# A helical minibinder on the surface of a FAS1 domain

The binder covered a patch of a bacterial FAS1 domain-containing protein where a short helix ran into a loop of glycines and prolines, beside strands bearing nonpolar side chains. Charged residues lined the rim. Every structure and binding outcome described here came from computation, and nothing was measured.

Target sequence: MKRNLLATMLLTSIAALTACQQDAATDTTAAATAPVEAPATAPQDTTAMDPAMSAEADASAQTENPMVGGAPMFADRDIVTNASTSQDHTTLVAAVQAAGLVDTLKGPGPFTVFAPTNAAFEKLPAGTVDGLLKPEMKDDLTKVLTYHVVPGNVDAAALTQQIQAGGGSAMLKTVQGEELTAKADGGKVTLTDAKGNVATVTTADVRQSNGVIHVIDTVLMP

Starting binder, 65 residues: QPYSKEEKKRFFYESKDLFEYFRKNQEIYPEFIILWFKIMTLYLDGENPEKYLKKYKKFLKKNLN

A model of the two together, with the target as the first chain:
């Protein structure tokens, strides 16, 4: 009789899981296994001595996931998941977590994120980052972070087109509400913030499941 | 707090299908995202989102034709 009760509870759990399965089972299954490993991706192993293998590895490296902060960026993962693997973006991820913006930035999008590196944060006066990460500074931190977010898929092609249409500059409306000024400079896009700081896009068009990341060398301030 | 974690979760769930609908209109999508982010931020901070929920409902009424 207990074995039949367990089978009945399993059927009841499956029915309850039908309502929750779209959330919980997907999260559990997706965390564990197949999409994390790209075994066809050529690692940084230079000891592969087959000439055909070396040529294919070079071609694969150019057509596969871009490397950002020592990690491959997967186009089928969201902005936060990919950024969390980058060793160059640990400060940005900590800031997103402290602001409570993880779930928001995992939204369907698309969003465009201008992602400052750890080196970009180090350009700020000493103690600025530590100050912004304090709980009492959460509103200011949210304003800074949302100033790095633009609605839509504003890729490098779209930026170039908007810059040309604007006679050499384009205004980008951020989620924070204030604008960024985009320009082309020496084949790279630059962004000027409301305080006059200039950031350069160092790696463009990092595709995400819910948008695009552009890596920048300077923190944008509203 | 007058605004619960449940209300944020319901708002997120109810709004998710609208992303696909509005992303097709580049003139409207930015306003949708700005309003959505503002409401999500107000819920996270435990602040009253009612002013922005009214703006959001007007936006939906105008643009869901």
């Amino acid at each position: 009789m207990k074995r039949n009760l367990l089978a009945t509870m399993l059927l009841t759990s499956i029915a309850a899981l039908t309502a929750c399965q779209q959330d919980a089972a997907t999260d559990t299954t997706a965390a564990a296994t197949a999409p994390v490993e790209a075994p066809a991706t050529a690692p940084q192993d230079t000891t592969a001595m087959d000439p055909a293998m070396s040529a294919e590895a070079d071609a694969s490296a150019q057509t596969e996931n871009p490397m950002v902060g020592g990690a491959p960026m997967f186009a089928d993962r969201d902005i936060v998941t990919n950024a969390s693997t980058s060793q160059d973006h640990t400060t940005l991820v900590a800031a997103v977590q402290a602001a409570g913006l993880v779930d928001t930035l995992k939204g369907p999008g698309p969003f465009t994120v201008f992602a400052p590196t750890n080196a970009a944060f180090e350009k700020l006066p000493a103690g600025t980052v530590d100050g912004l990460l304090k709980p009492e500074m959460k509103d200011d931190l949210t304003k800074v972070l949302t100033y790095h977010v633009v609605p839509g898929n504003v890729d490098a092609a779209a930026l170039t087109q908007q810059i040309q249409a604007g006679g050499g500059s384009a205004m980008l409306k951020t989620v924070q509400g204030e604008e960024l000024t985009a320009k082309a400079d020496g084949g790279k896009v630059t962004l000027t913030d409301a305080k006059g700081n200039v950031a350069t896009v160092t790696t463009a068009d990092v595709r995400q499941s819910n948008g695009v990341i552009h890596v920048i060398d300077t923190v944008l301030m509203p | 707090q007058p605004y619960s974690k449940e209300e944020k979760k319901r708002f997120f769930y109810e709004s998710k299908d609208l992303f696909e609908y509005f992303r097709k209109n580049q003139e409207i999508y930015p306003e949708f995202i700005i309003l959505w982010f503002k409401i999500m931020t107000l819920y996270l901070d435990g602040e009253n989102p009612e002013k922005y929920l009214k703006k959001y409902k007007k936006f939906l009424k105008k643009n869901l034709n």

The binder's second helix supplied most of the starting interface. Its Y29 hydrogen-bonded to the backbone of target G109 and P110, its I33, W36 and F37 gathered around target F111, and its D45 formed a salt bridge with target K138. From the first helix, binder F12, F19 and R23 rested along the target loop that began at G107. Each variant was made from, and compared with, the best design up to that point, called the baseline.

## Around target F111, and the binder's third helix

Carrying I33H, the binder was predicted to bind far more weakly than the starting baseline. Binder I33, in the second helix, had rested against target F111 and P151, whereas the histidine variant could not be placed on the target with confidence. Histidine has polar ring nitrogens that need hydrogen-bond partners when buried, and these nonpolar neighbors probably offered none.

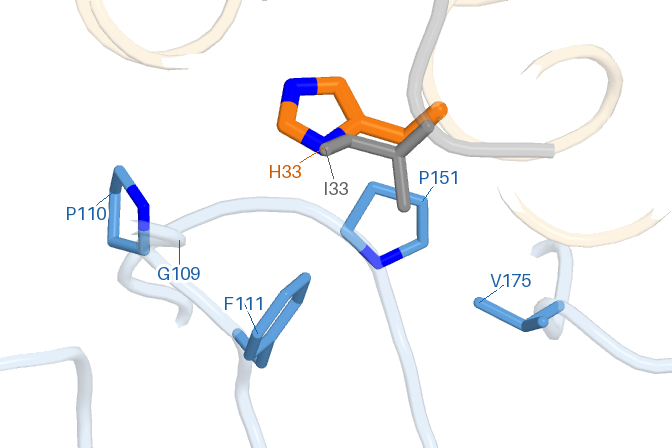
I33H laid onto the earlier pose, with the old side chain in gray, the new one in orange, and target residues including F111 and P151 in blue. Each close-up shows one of several predicted models, with close polar atoms joined by dashes; only those that persist from model to model count as bonds in the text.

For I33V, the computed call was that binding went up. Valine kept the contacts with target F111 and P151, while the pose shifted and binder K16 reached target P108. Valine is nonpolar and branched like isoleucine but one carbon smaller, so it may have let the helix settle more comfortably. This variant became the baseline.

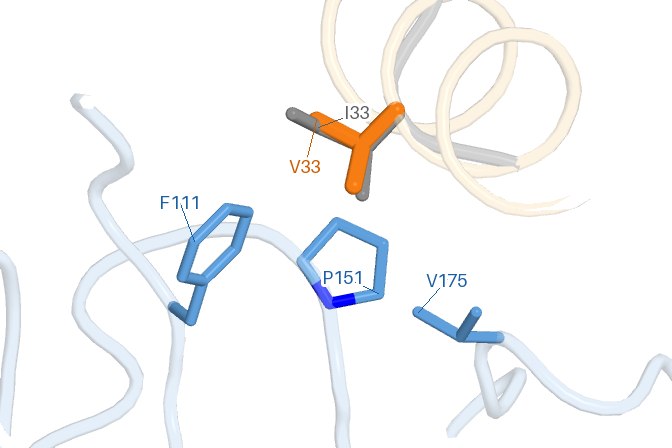
I33V beside target F111, P151 and V175, with the old binder laid onto the new pose.

Predicted affinity for the K57Q variant fell sharply. Binder K57 lay in the third helix and had no lasting contact with the target, yet replacing it with neutral glutamine left no reliable binding pose. The contacts did not explain this result, and lysine stayed.

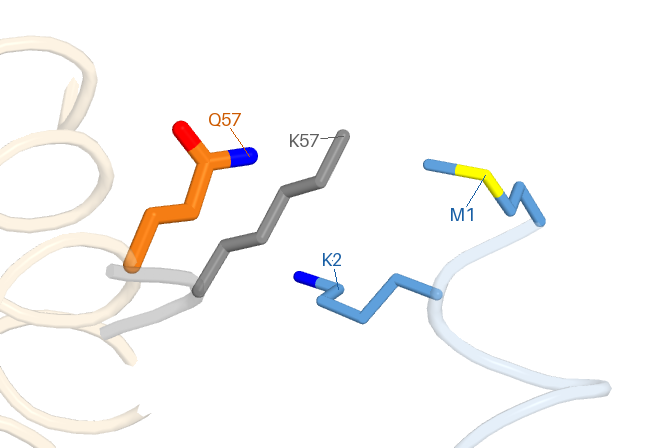
K57Q laid onto the earlier pose, with target M1 and K2.

## The glycine and proline loop and its neighbors

The F19W swap was modelled as strongly unfavorable. Binder F19, in the first helix, had lain against target P108, G109 and F111, and with tryptophan no dependable arrangement emerged. Proline rings and exposed glycine backbone make good resting places for an aromatic ring, but the larger, fused rings of tryptophan may not have fitted here.

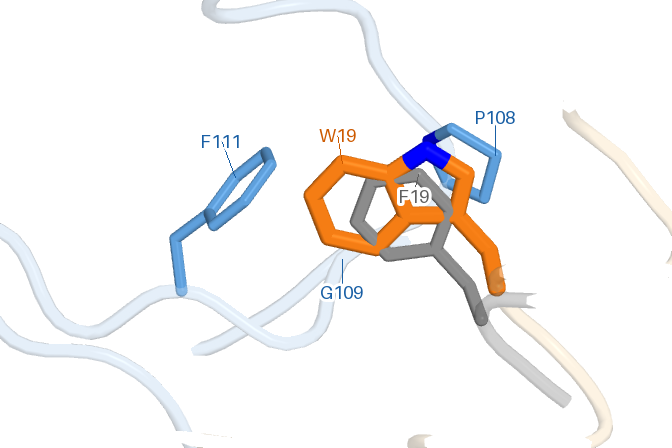
F19W laid onto the earlier pose, near target P108, G109 and F111.

With W36Y, the design was expected to be a much weaker binder than the baseline. Binder W36, in the second helix, had covered target T104 and F111, while the tyrosine variant had no convincing placement. Tyrosine offers a smaller ring surface, which perhaps covered this patch too poorly.

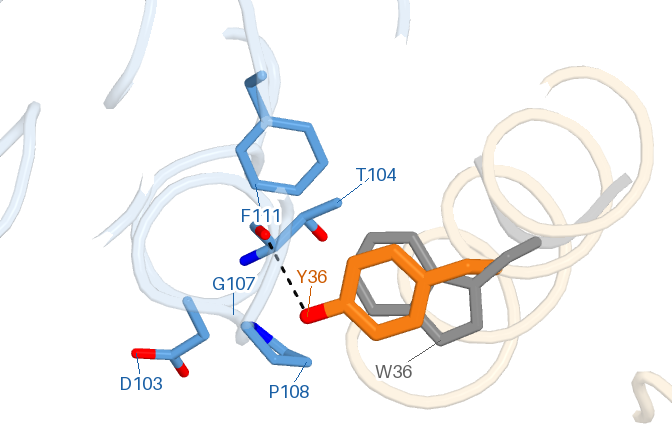
W36Y with target residues including T104, P108 and F111.

The prediction for Y29W was that binding dropped steeply. Tryptophan still touched target P110, P151 and G152, but tyrosine's hydrogen bonds to the backbone of target G109 and P110 were gone. In the shifted pose, binder I34, W36 and L44 gained contacts with target V175, P108 and D103, respectively, while binder K16, R23 and P30 lost theirs with target P108, P110 and P151. The tyrosine hydroxyl probably helped locate the binder on the loop, a job that extra ring surface could not take over.

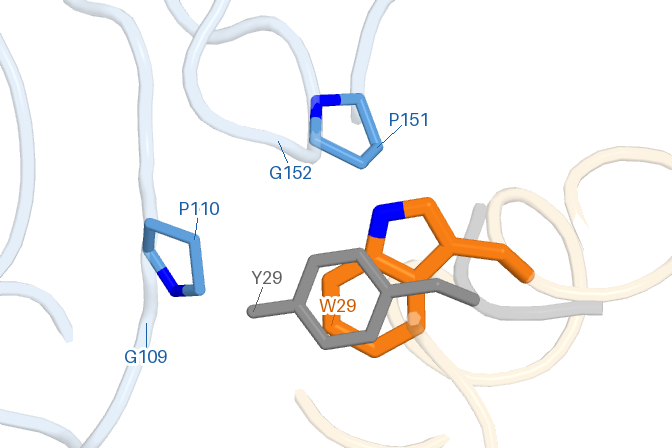
Y29W against target G109, P110, P151 and G152.

## The nonpolar center and its borders

Computed affinity for the T41K variant went down a long way. Binder T41, in the second helix, had only grazed target L101 and T142, and with lysine the binder's position became uncertain. A light contact does not guarantee spare room, and a long, charged side chain may have been hard to accommodate there.

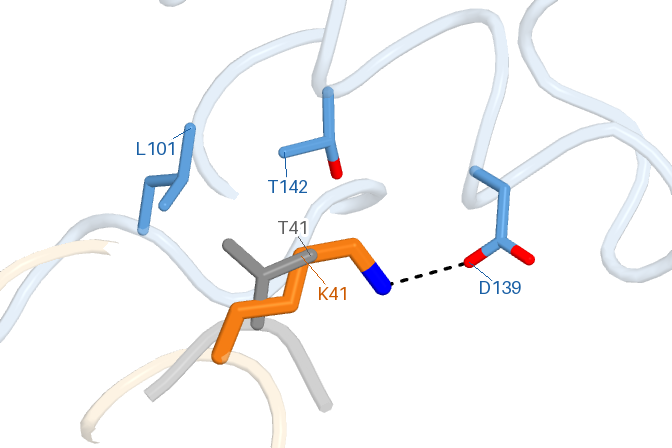
T41K near target L101, D139 and T142.

Against this target, F37I was predicted to be highly unfavorable. Binder F37 had reached from the second helix into a largely nonpolar pocket formed by target T104, L105, F111, T146, V149 and V175. The isoleucine variant gave no trustworthy pose. Since both side chains are hydrophobic, shape was the likelier difficulty on this baseline: isoleucine branches close to the backbone and lacks the reach of a flat ring.

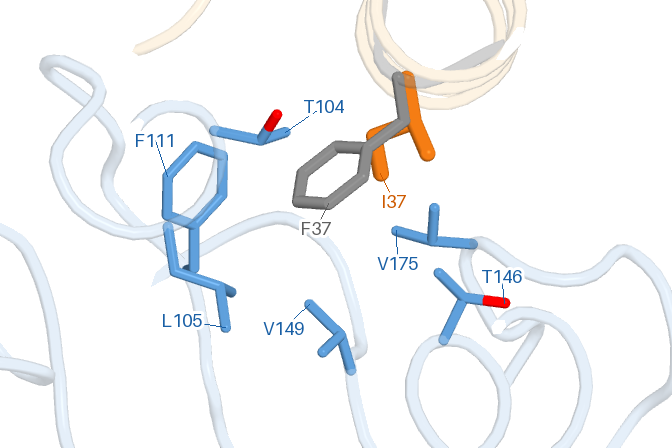
F37I laid onto the earlier pose, among target T104, L105, F111, T146, V149 and V175.

Carrying W36F, the binder was expected to hold the target far less well than the baseline. Where binder W36 had met target T104 and F111, no well-defined complex remained. Phenylalanine lacks tyrosine's hydroxyl and fared poorly too, which suggested that both swaps suffered from losing the broad tryptophan ring system.

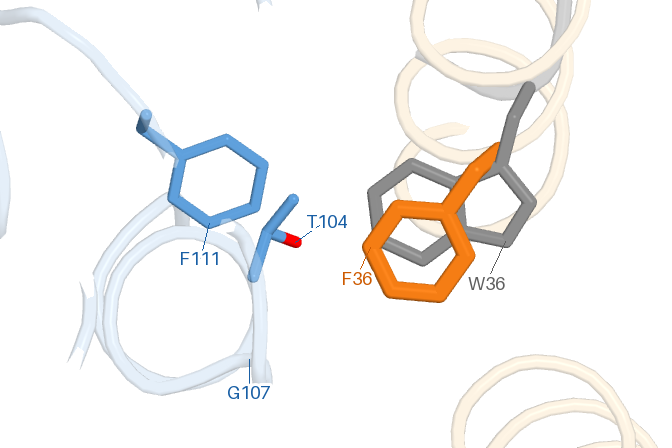
W36F beside target T104, G107 and F111.

For R10D, the computed call was essentially flat. Binder R10, in the first helix, had been close to the similarly charged target R3, while aspartate made no persistent contact in the shifted pose. Reversing the charge created no salt bridge, and the original repulsion may have been too weak to matter. The baseline still carried only I33V.

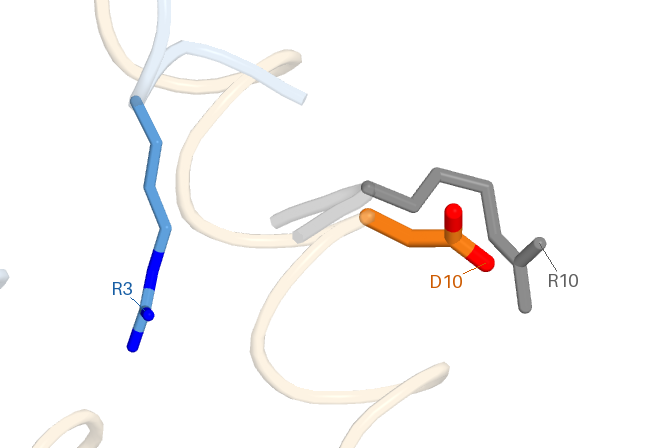
R10D with target R3.

Predicted affinity for the F37V variant went down. Valine still touched target T104 and V175 but lost phenylalanine's contacts with target L105, F111, T146 and V149. The pose moved and binder I34 picked up target V175, which apparently did not make up for the emptier pocket on this baseline. F37 was retained.

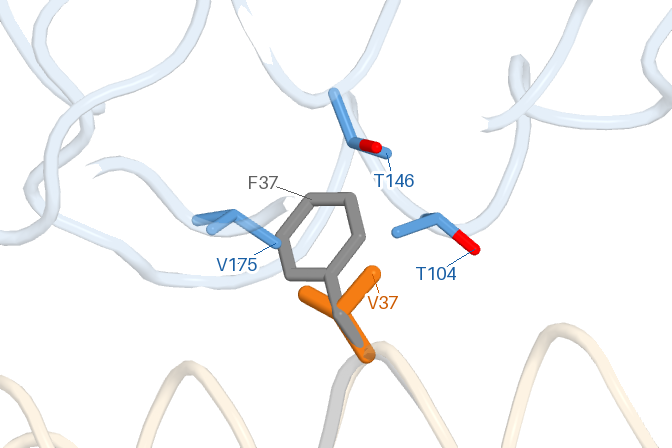
F37V near target T104, T146 and V175, with the old binder laid onto the new pose.

The P30T swap was modelled as favorable. Binder P30, early in the second helix, had contacted target P151, and threonine touched both that residue and target K173. As the pose adjusted, binder Q26 hydrogen-bonded to the backbone of target P151 and binder I34 met target V175, although binder K16 left target P108. Proline restricts the backbone, so the gain may have come from freeing the helix as well as from the new side chain. The baseline became P30T+I33V.

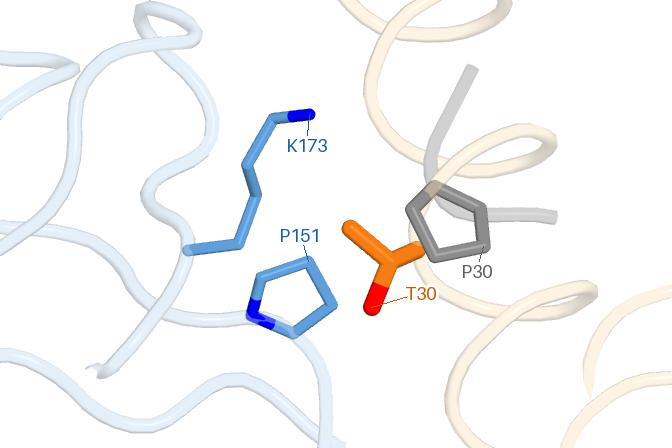
P30T beside target P151 and K173.

## The flanking helices, the pocket and the rim

With L53M, the design was predicted to bind about as well as this new baseline. Neither leucine nor methionine at this third-helix position held a steady contact with the target, although the pose shifted. Exchanging similar nonpolar side chains outside the interface seemed to matter little, and leucine was kept.

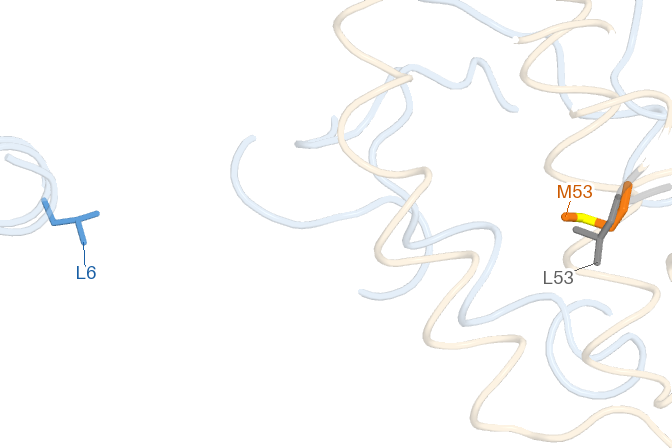
L53M with target L6.

The prediction for Y21H was that binding stayed roughly level. The pose moved, but neither the old tyrosine nor the new histidine in the binder's first helix engaged the target consistently. The smaller, more polar ring presumably had little to gain or lose, and the swap was not carried forward.

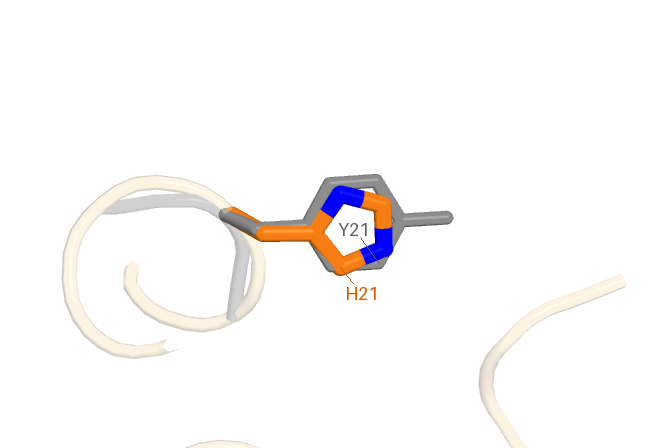
Y21H with the old binder laid onto the new pose and no target residue close enough to draw.

Computed affinity for F37V, now made on the P30T+I33V baseline, stayed about the same. Valine again touched target T104 and V175, giving up target L105, F111 and T146, and in the altered pose binder M40 lost target T104. The same swap had been harmful before P30T was present, so the contacts that came with T30 may have made the binder less dependent on a filled pocket. A swap's effect can depend on its background. The baseline kept F37.

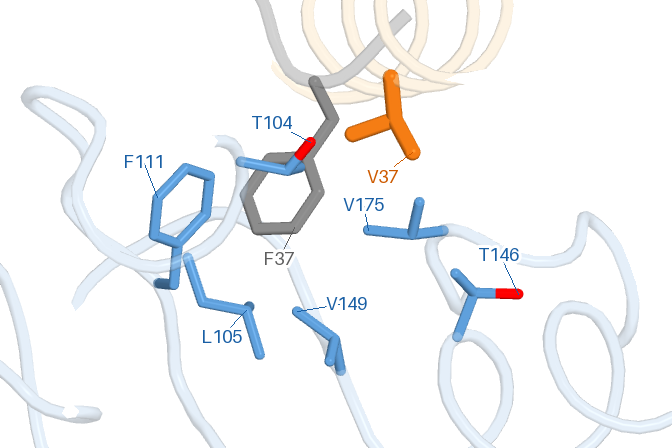
F37V among target T104, L105, F111, T146, V149 and V175.

The F19H swap had no clear effect on modelled binding. Histidine preserved the packing against target P108 and F111 and hydrogen-bonded to the backbone of target G109, which phenylalanine had simply rested on. With the accompanying shift, binder E14, K16 and Y29 gained packing against target L10, P108 and G109, respectively, but binder Y29 lost its hydrogen bond to target P110. These changes may have offset one another. Read alongside F19W, the result suggested that ring size mattered more here than polarity. F19 remained.

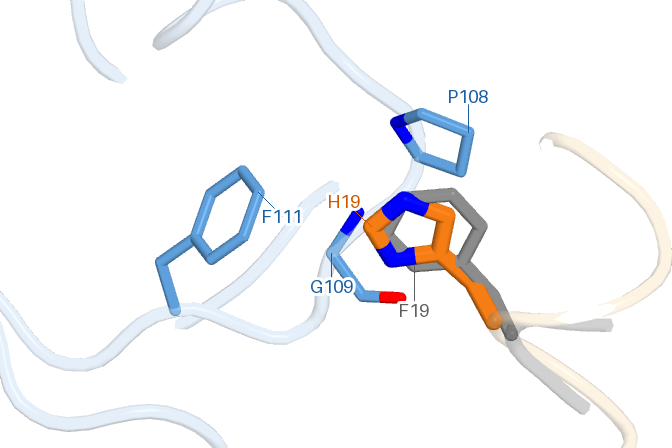
F19H against target P108, G109 and F111, with the old binder laid onto the new pose.

Carrying L18Y, the binder was expected to be much the same as the baseline. Neither side chain at this first-helix position made a stable target contact, so the added ring and hydroxyl apparently found no partner. The pose shifted and binder K16 regained target P108, but the swap was not adopted.

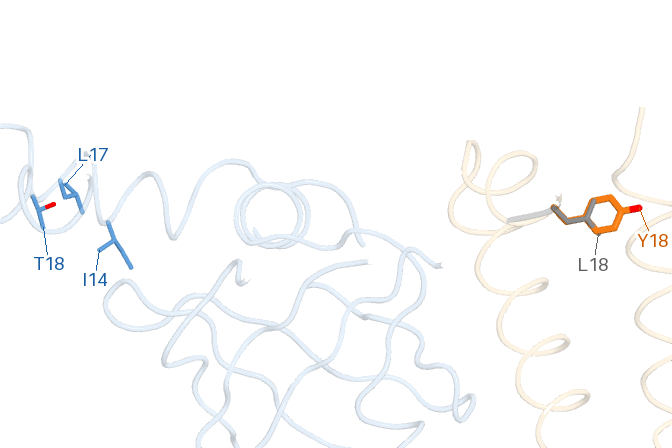
L18Y with target I14, L17 and T18.

For L44E, the computed call was that binding rose. Binder L44, near the end of the second helix, had only brushed target G100, D103 and T104. Glutamate settled against target G100, and binder K8 gained a contact with target D103. The new side chain also put a negative charge near that same aspartate, which would ordinarily be a cost. A polar residue may have suited this rim better, and the K8 contact may have helped, but the contacts explained the gain only in part. The swap was kept.

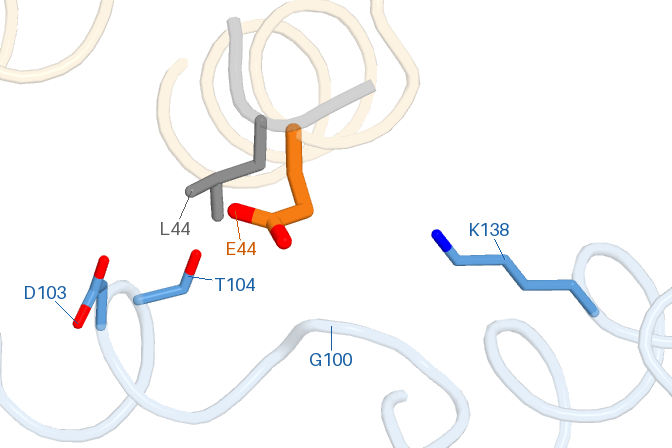
L44E near target G100, D103, T104 and K138.

## The interface as a whole

The best design was P30T+I33V+L44E. It was predicted to bind far better than the start, and its interface was modelled with confidence.

Final binder: QPYSKEEKKRFFYESKDLFEYFRKNQEIYTEFVILWFKIMTLYEDGENPEKYLKKYKKFLKKNLN

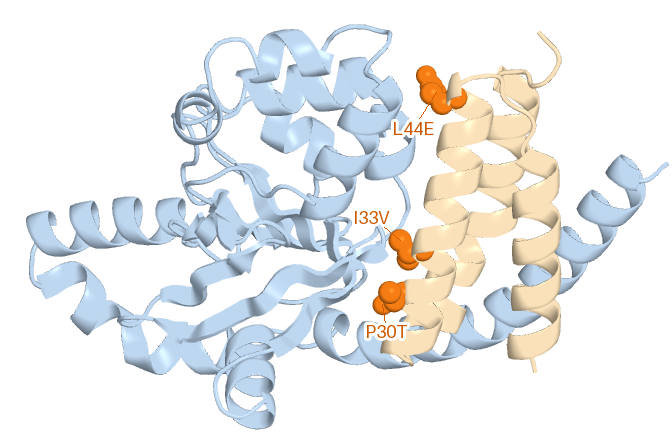
The whole final complex, with the target in pale blue, the binder in pale orange and the side chains that differ from the start as orange spheres.

The predictions favored a binder whose second helix laid closely fitted side chains across target T104, F111, P151 and V175. That meant a small, nonpolar valine at binder position 33, tryptophan at 36, and tyrosine at 29 to hydrogen-bond with the target loop. Phenylalanine was the most dependable choice at binder position 37, with valine tolerated only once T30 was present. At binder position 19, a single aromatic ring, either phenylalanine or histidine, suited the loop.

Around that center, the predictions preferred threonine to proline at binder position 30 and glutamate to leucine at 44. In the final model, binder K8 and D45 formed salt bridges with target D103 and K138, though neither binder residue was itself varied. The swaps at binder positions 10, 18, 21 and 53 made little difference. The binder changes to avoid, by these predictions, were histidine at 33, tryptophan at 19 or 29, a smaller ring at 36, isoleucine at 37, lysine at 41 and, for reasons the contacts did not reveal, glutamine at 57.